# Side-chain replacements in an antibody Fv directed at a VapC toxin

The site on this target, a VapC family toxin from an Actinomycetes type II toxin-antitoxin system, posed a mixed chemical problem. Nonpolar side chains lay among small polar residues, glycines and charged groups, spread over helices and loops, and one antibody surface had to complement them all. All structures and binding outcomes below were computational predictions, not measurements.

Target sequence: MSLYLDTSALAKLVVAEDESEALREWLAARPDSPRITNVVGVVELHRFAARVSQAAVGAAVQVSNRIDKLELTPASLARAAMLPPPAAPTLDAMHIASASELTDLEALVTYDVRMISAATGYGLPVASPGQR

Starting Fv: VH: EVQLVQSGAEVKKPGESLKISCKGSGYNFLEGSIGWVRQMPGKGLEWMGIIIPHFSITRYSPSFQGQVTISADKSITTAYLQWSSLKASDTAMYYCARLVYDGDIVTLHWGQGTLVTVSS VL: DIVMTQTPLSSPVTLGQPASISCRSSQSLSINPRHIQLYWLQQRPGQPPRLLIYEASNRASGVPDRFSGSGAGTDFTLKISRVEAEDVGVYYCMQTVAQPWTFGGGTKVEIK

Computed backbone of the complex, before any changes:
């Protein structure tokens, strides 16, 4: 039972936002579920943290060290590149393709409205703990 | 115009194999997923599982895991539901369905159904 | 599995009178306040199911405005403001929050 976190979810672990407490509690209730993202998610998180503060960069390093990172193979990149619809943002398509590779996916954890709709349309389970 | 057209009714004996089909048209078959739903005579609806054709990924309800095989052929935009050995309790109406998000708008398209009758 | 409980099981209604159908889930169906994964389906006699209401309260395309959905969390209601002969059939609630996706047991609406 795996939890895939996209960058919007990872960002809430790096910077305190309204949903951060709810997300931490939700994750703490699932201690045996591996936390997974992809290599693009790590790049996105560090770039986000660098725009915020040096403290955020330190937190991003700690979060990245505690999460499993899926590689983007030529096959997974091809699936992301061809993911309908063509208007979907490239990075969202990469996250959906990576999450779909997890056969034991418990949830794609995201706060991005477009990601929620796209992933739900693909029949993937989605969670956004505490989102208002 | 989205259409899901299912194969015709089947009359089978216990122990026989069966593969029924759901052909999609009027949309990009690689977008979204195709689900299968069972309705036993006089009963409600039961979700059996889905296939995501773009990723070639299938997920089953625990009640149907190992009981059926869901598959798809992208080249002819067709999803399948398959039994290796039918039982009389498999007698039911079977629907394919497609859930689609177009922005915030949701549509759910249904095939016309395939009646499967399994009797000795 | 998320258990979906519908009441009543049968709803005989005089033409032109309202009908109300309740669905209760064993867990919250909200991803967030804007994404409530609760759907209402109509199955007329001899026909496949048809989507009436998506995400608790939004009417699907071509569905008359006499149908309305409400609710959040674990309690949901489908209302028909004035029942017409074409509304005869079985109504189901469905959740897509967690796999396996599950349906309520159905409510038969019929004209008395």
């Amino acid at each position: 039972m795996s939890l895939y976190l996209d960058t919007s979810a990872l960002a809430k672990l790096v910077v305190a936002e309204d949903e951060s407490e709810a997300l931490r509690e939700w994750l703490a209730a699932r201690p045996d579920s591996p936390r997974i993202t992809n290599v693009v998610g790590v790049v996105e998180l560090h770039r986000f943290a660098a725009r915020v503060s040096q403290a955020a960069v330190g937190a991003a390093v700690q979060v990245s060290n505690r999460i499993d990172k899926l590689e983007l193979t030529p096959a997974s990149l091809a699936r992301a590149a061809m993911l309908p619809p063509p208007a979907a943002p490239t990075l969202d398509a990469m996250h959906i393709a990576s999450a779909s590779e997890l056969t034991d996916l418990e949830a794609l954890v995201t706060y991005d409205v477009r990601m929620i709709s796209a992933a739900t349309g693909y029949g993937l389970p989605v969670a956004s703990p505490g989102q208002r | 115009e989205v259409q899901l057209v299912q194969s015709g009714a089947e009359v089978k004996k216990p122990g026989e194999s069966l593969k029924i089909s759901c052909k999609g048209s009027g949309y990009n078959f690689l977008e979204g997923s195709i689900g299968w739903v069972r309705q036993m005579p006089g009963k409600g609806l039961e979700w059996m599982g889905i296939i995501i054709p773009h990723f070639s990924i299938t997920r089953y309800s625990p009640s149907f895991q190992g009981q059926v095989t869901i598959s798809a052929d992208k080249s002819i935009t067709t999803a399948y539901l398959q039994w290796s050995s039918l039982k009389a309790s498999d007698t039911a109406m079977y629907y394919c369905a497609r859930l689609v998000y177009d922005g915030d708008i949701v549509t759910l398209h249904w095939g016309q159904g395939t009646l499967v009758t399994v009797s000795s | 599995d998320i258990v979906m409980t519908q009441t009543p099981l049968s709803s005989p209604v005089t033409l032109g009178q309202p009908a109300s159908i309740s669905c209760r889930s064993s867990q919250s169906l909200s991803i967030n306040p804007r994404h409530i994964q609760l759907y209402w389906l109509q199955q007329r006699p001899g026909q496949p199911p048809r989507l009436l209401i998506y995400e608790a309260s939004n009417r699907a395309s071509g569905v008359p405005d006499r149908f309305s959905g409400s609710g959040a969390g674990t309690d949901f209601t489908l209302k028909i403001s004035r029942v017409e002969a074409e509304d005869v059939g079985v109504y189901y609630c469905m959740q897509t929050v967690a796999q396996p996706w599950t349906f309520g047991g159905g409510t038969k609406v019929e004209i008395k």

Numbering ran sequentially along each chain. Binder residues are marked VH or VL, and unmarked residues belong to the target. Each round modified the template, the best design up to that point.

## 1. VH Gly32 to Tyr

Compared with the template, VH Gly32 to Tyr was predicted to bind far worse. This CDR-H1 glycine had grazed target Gly121 and Tyr122, and the variant could not be placed reliably. There was probably no room for an aromatic ring.

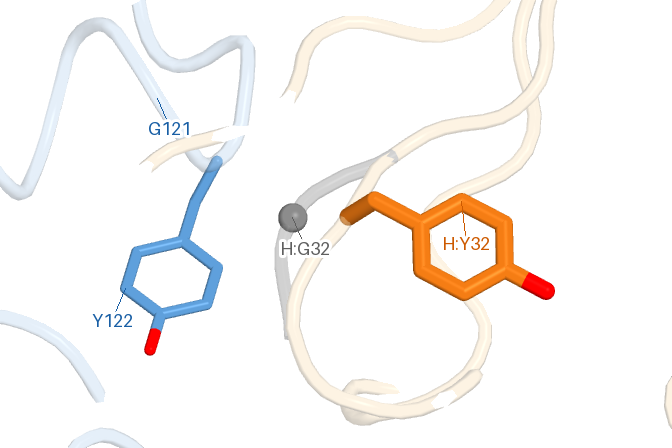
VH Gly32 to Tyr beside target Gly121 and Tyr122, with the old residue gray, the new one orange and the target blue. In every panel, a dashed line is a polar contact in that particular model; the text follows the consensus of the predictions, so the two can differ.

## 2. VH Phe55 to Glu

With VH Phe55 to Glu, the modelled binder held the target far less firmly. The CDR-H2 ring had rested against target Arg79, Leu83, Ile96, Ala97 and Ser100. Glutamate gave no dependable complex, plausibly because burying a carboxylate in this largely nonpolar patch was costly.

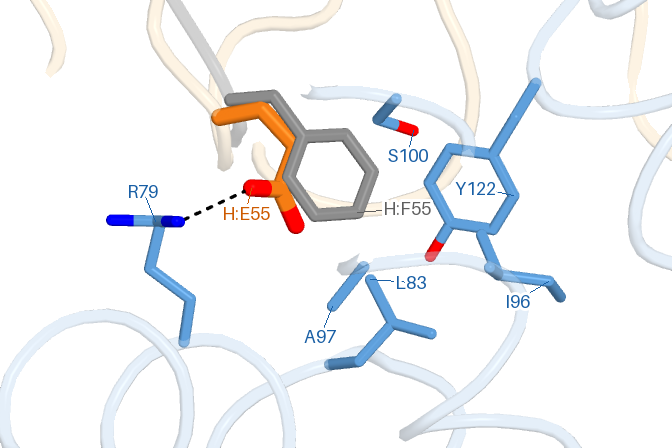
VH Phe55 to Glu, with target Arg79, Leu83, Ile96 and Ala97.

## 3. VH His54 to Tyr

VH His54 to Tyr behaved in the prediction as a compromised binder. The CDR-H2 histidine had hydrogen-bonded to the target Arg79 backbone and contacted Arg79, Met82 and Leu83. The variant's position was uncertain, but the longer tyrosine may have been unable to reproduce that bond.

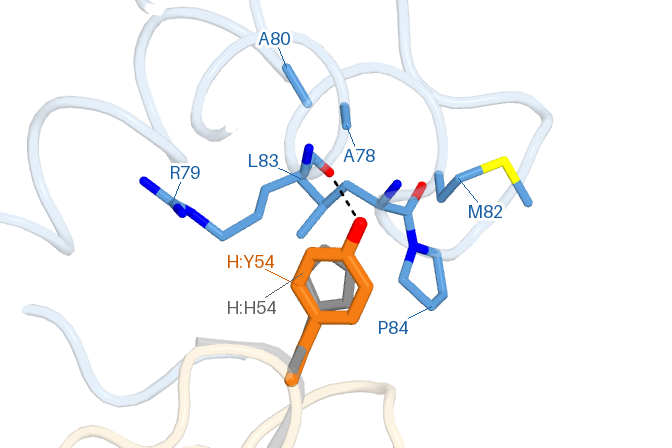
VH His54 to Tyr, with target Arg79, Met82 and Leu83.

## 4. VL Asn32 to Leu

For VL Asn32 to Leu, binding was expected to fall sharply. The CDR-L1 asparagine had lain against target Gln131 and hydrogen-bonded to it. No reliable arrangement emerged with leucine, whose similar size but nonpolar side chain suggested that the amide mattered.

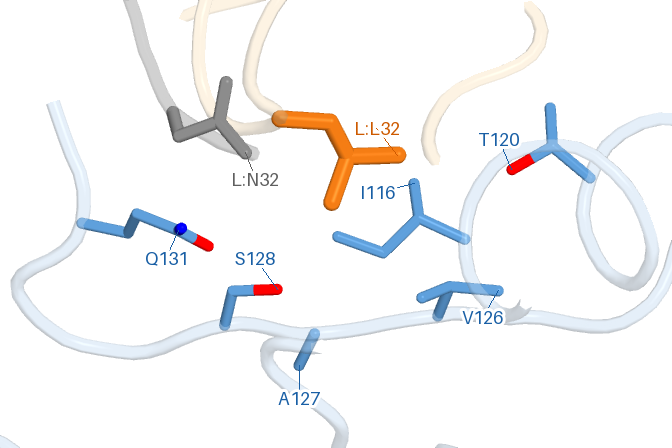
VL Asn32 to Leu, with target Ser128 and Gln131.

## 5. VL Gln37 to Asn

VL Gln37 to Asn was predicted to show much weaker binding than the template. The CDR-L1 glutamine had hydrogen-bonded to target Thr120, whereas the variant's contacts remained unresolved. One methylene shorter, asparagine perhaps could not reach. The starting design remained the template.

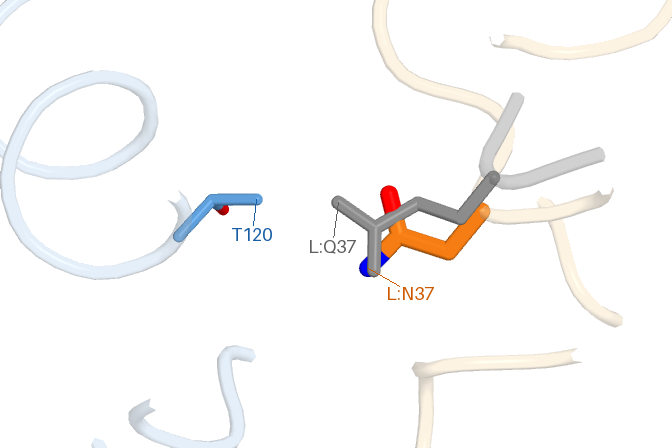
VL Gln37 to Asn, with target Thr120.

## 6. VH Tyr101 to Arg

VH Tyr101 to Arg bound the target far better in the model and became the template. The CDR-H3 tyrosine had covered target Ser117, Thr120 and Gly121. Arginine stayed against Ser117 and hydrogen-bonded to its backbone, suggesting that a flexible donor suited this helix. Elsewhere, VH Ile52 gained contact with target Leu124, VH Phe55 with Tyr122, and VL Trp101 with Gly123.

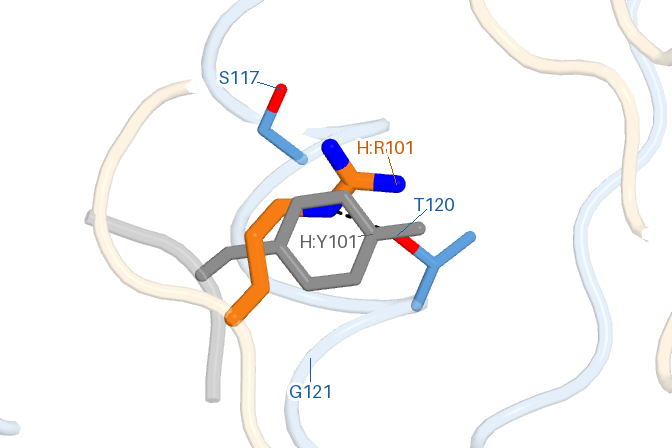
VH Tyr101 to Arg, with target Ser117, Thr120 and Gly121.

## 7. VH Phe55 to Ala

Against the new template, the computed binding of VH Phe55 to Ala was judged far worse. The ring had spanned target Arg79, Leu83, Ile96, Ala97, Ser100 and Tyr122, and without it the complex was poorly defined. Because alanine added no charge, lost packing probably contributed in round 2 as well.

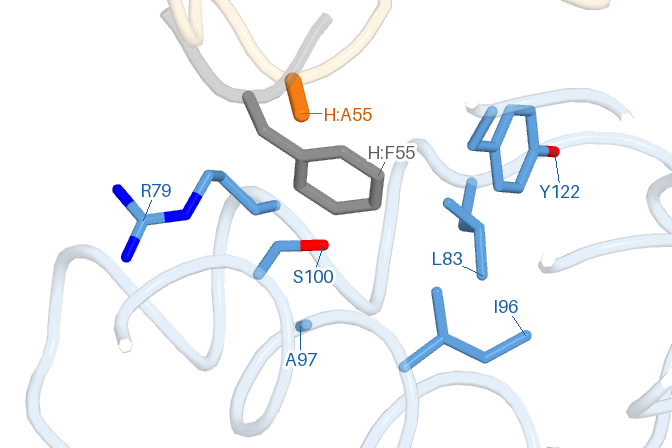
VH Phe55 to Ala, with target Leu83, Ile96 and Tyr122.

## 8. VH Leu99 to Phe

With VH Leu99 to Phe, the binder was predicted to hold the target more firmly. The CDR-H3 leucine had only skimmed target Thr120, Gly121 and Gly123, whereas phenylalanine settled against Gly121. A flat ring plausibly fitted the backbone that glycine leaves exposed. The replacement was carried forward.

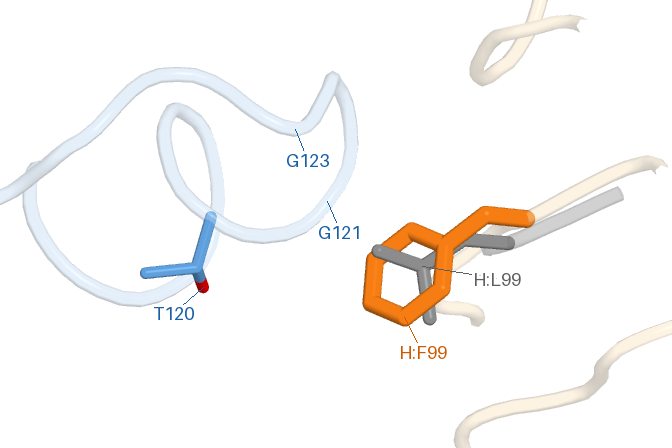
VH Leu99 to Phe, with target Thr120, Gly121 and Gly123.

## 9. VH Arg101 to Ser

VH Arg101 to Ser behaved as a weaker binder in the model. In this template, arginine hydrogen-bonded to both the target Ser117 backbone and Thr120. Serine merely brushed Ser117 and Gly121, apparently too short to make either bond.

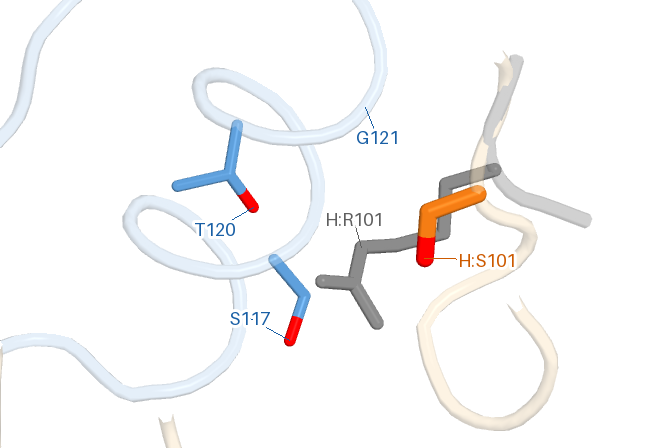
VH Arg101 to Ser, with target Ser117, Thr120 and Gly121.

## 10. VL Gln99 to Tyr

For VL Gln99 to Tyr, binding was expected to rise. Tyrosine preserved this CDR-L3 position's hydrogen bond to the target Gly123 backbone and added contact with Pro125. Aromatic rings pair well with proline, which may explain the gain. The replacement entered the template.

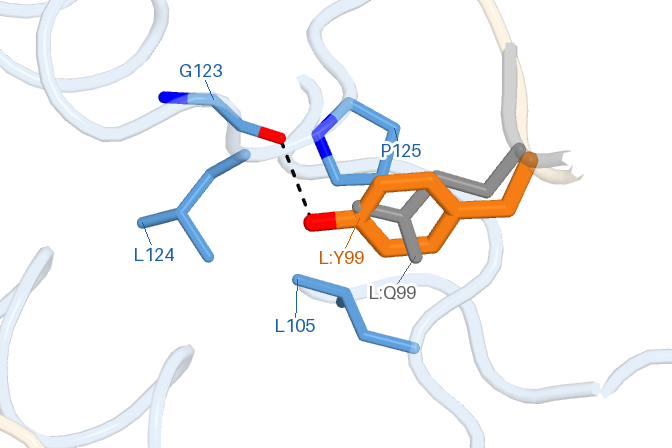
VL Gln99 to Tyr, with target Gly123 and Pro125.

## 11. VL Ile31 to Ala

VL Ile31 to Ala was predicted to show weaker binding than the template. The CDR-L1 isoleucine had nestled against target Ile116 and Val126, while alanine scarcely reached Ser128. VL Asn32 lost its hold on Gln131, and VL His35 its contact with Ile116. VL Pro33 gained contact with Gln131 and VH Arg101 a backbone hydrogen bond to Gly121, but these apparently did not compensate.

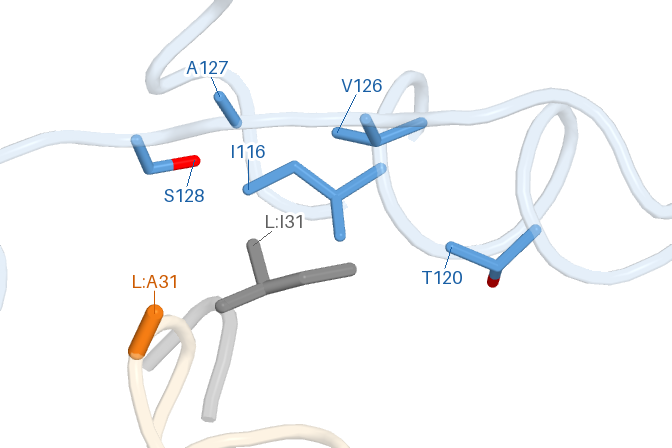
VL Ile31 to Ala, with target Ile116, Val126 and Ser128.

## 12. VL Ile31 to Phe

VL Ile31 to Phe bound far worse in the model. The ring met target Ala127 instead of Ile116 and Val126. The two gains of round 11 recurred, but VH His54 lost packing against Arg79, VH Phe55 against Ala97, and VH Phe99 against Gly121. The extra bulk may have shifted the whole Fv.

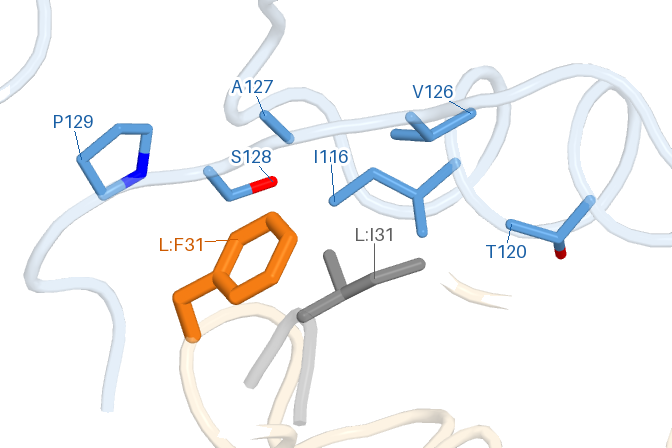
VL Ile31 to Phe, with target Ile116, Val126 and Ala127.

## 13. VH Glu31 to Asp and VH Phe55 to His

VH Glu31 to Asp and VH Phe55 to His were assessed together, and predicted binding was worse. The shorter CDR-H1 acid kept only marginal contact with target Pro84, which VH His54 now touched. VH His55 retained Arg79, Ala97 and Ser100 but lost Leu83, Ile96 and Tyr122. Reduced nonpolar packing was a plausible cause, although neither replacement was tested alone.

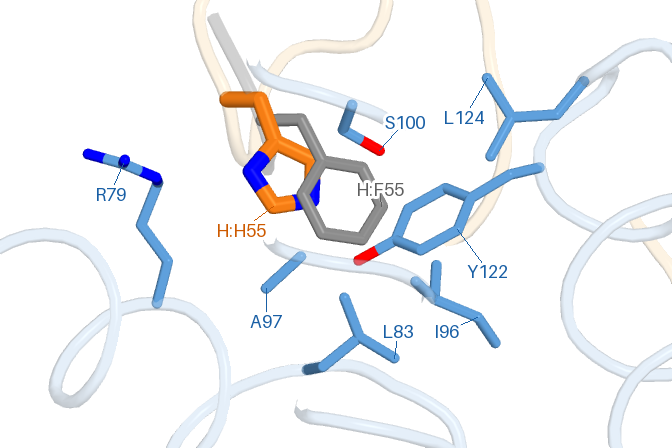
VH Phe55 to His, with target Arg79, Leu83, Ile96 and Tyr122.

## 14. VH Phe99 to Glu

With VH Phe99 to Glu, the modelled binder held the target much less firmly. Phenylalanine had lain across target Gly121 and Gly123, whereas glutamate made only glancing contact with Thr120 and Gly121. Besides losing packing, it probably placed a charge unfavorably near backbone carbonyls.

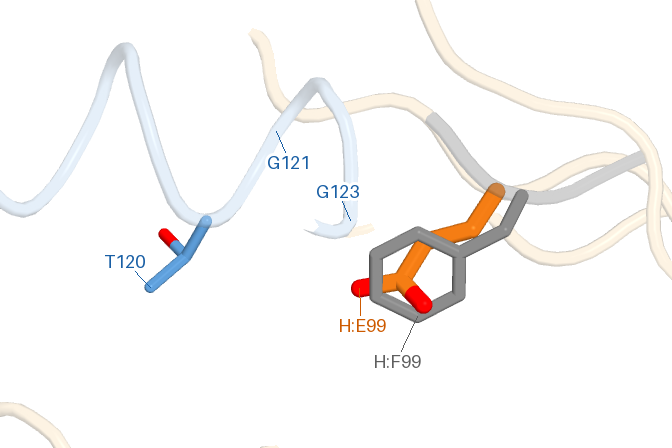
VH Phe99 to Glu, with target Thr120, Gly121 and Gly123.

## 15. VH Val100 to Met

VH Val100 to Met behaved in the prediction as roughly equivalent to the template. Both side chains hardly met target Gly121, suggesting that this CDR-H3 position contributed little directly. Valine was retained.

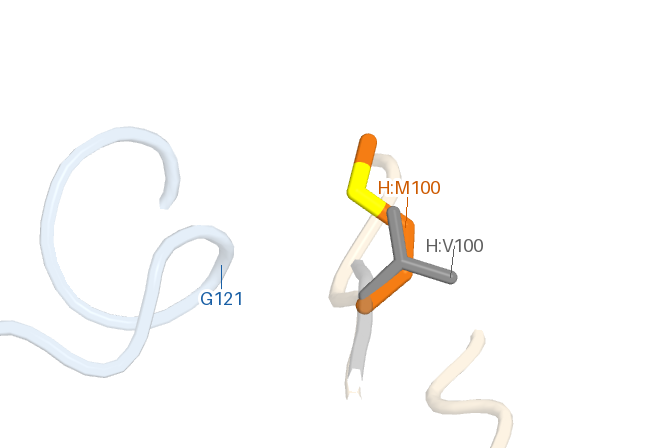
VH Val100 to Met, with target Gly121.

## 16. VH Ile57 to Thr and VL Pro33 to Glu

For VH Ile57 to Thr with VL Pro33 to Glu, binding was expected to rise, and both were kept. In CDR-L1, glutamate preserved proline's contact with target Arg132 and added a salt bridge and a backbone-to-backbone hydrogen bond to it. In CDR-H2, threonine largely withdrew from Ser100, and VH Arg59 lost a hydrogen bond to the Thr103 backbone. The charge pairing may have helped, but the two replacements' contributions could not be separated.

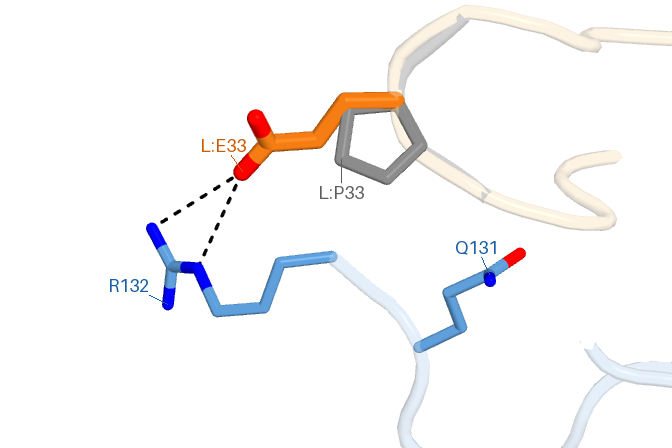
VL Pro33 to Glu, with target Gln131 and Arg132.

## 17. VH Arg101 to Tyr

VH Arg101 to Tyr was predicted to show weaker binding than the template. The restored tyrosine touched target Ser117 but formed neither of arginine's hydrogen bonds, and VH Phe55 lost contact with Tyr122. This supported the inference that arginine's reach and hydrogen bonding mattered here.

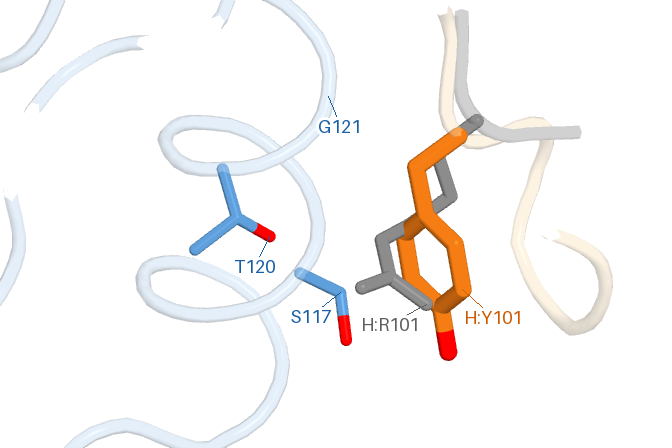
VH Arg101 to Tyr, with target Ser117, Thr120 and Gly121.

## The resulting design and the target's preferences

The best design was that of round 16, predicted to bind far better than the start through a confidently modelled interface. It carried VH Ile57 to Thr, VH Leu99 to Phe, VH Tyr101 to Arg, VL Pro33 to Glu and VL Gln99 to Tyr.

Final Fv: VH: EVQLVQSGAEVKKPGESLKISCKGSGYNFLEGSIGWVRQMPGKGLEWMGIIIPHFSTTRYSPSFQGQVTISADKSITTAYLQWSSLKASDTAMYYCARFVRDGDIVTLHWGQGTLVTVSS VL: DIVMTQTPLSSPVTLGQPASISCRSSQSLSINERHIQLYWLQQRPGQPPRLLIYEASNRASGVPDRFSGSGAGTDFTLKISRVEAEDVGVYYCMQTVAYPWTFGGGTKVEIK

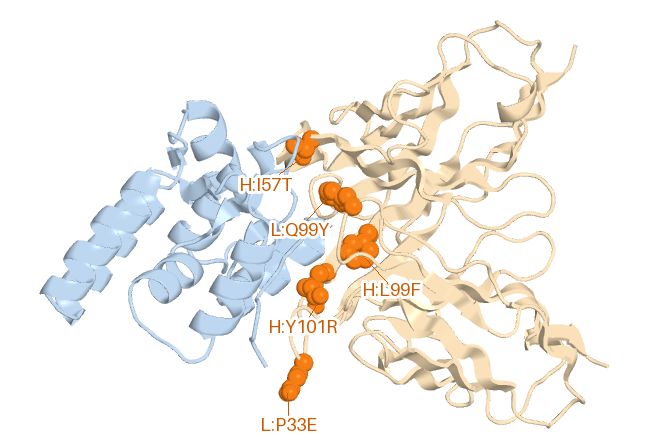
The final complex, with the target pale blue, the binder pale orange and side chains differing from the start as orange spheres.

The predictions favored aromatic rings at three places: VH Phe55 on the nonpolar patch around target Leu83 and Ile96, VH Phe99 over Gly121 and Gly123, and VL Tyr99 beside Pro125. Against target Ile116 and Val126, they preferred the intermediate, branched VL Ile31 to a smaller or larger residue.

They also favored polar groups of suitable reach: VH Arg101 for target Ser117 and Thr120, VH His54 for the Arg79 backbone, VL Asn32 for Gln131 and, at least in the starting design, VL Gln37 for Thr120. VL Glu33 opposite Arg132 was supported only in combination with VH Thr57.

The predictions disfavored glutamate in place of VH Phe55 or VH Phe99, added bulk at VH Gly32 or VL Ile31, and the shortening of VH Phe55, VH Arg101, VL Ile31 or VL Gln37.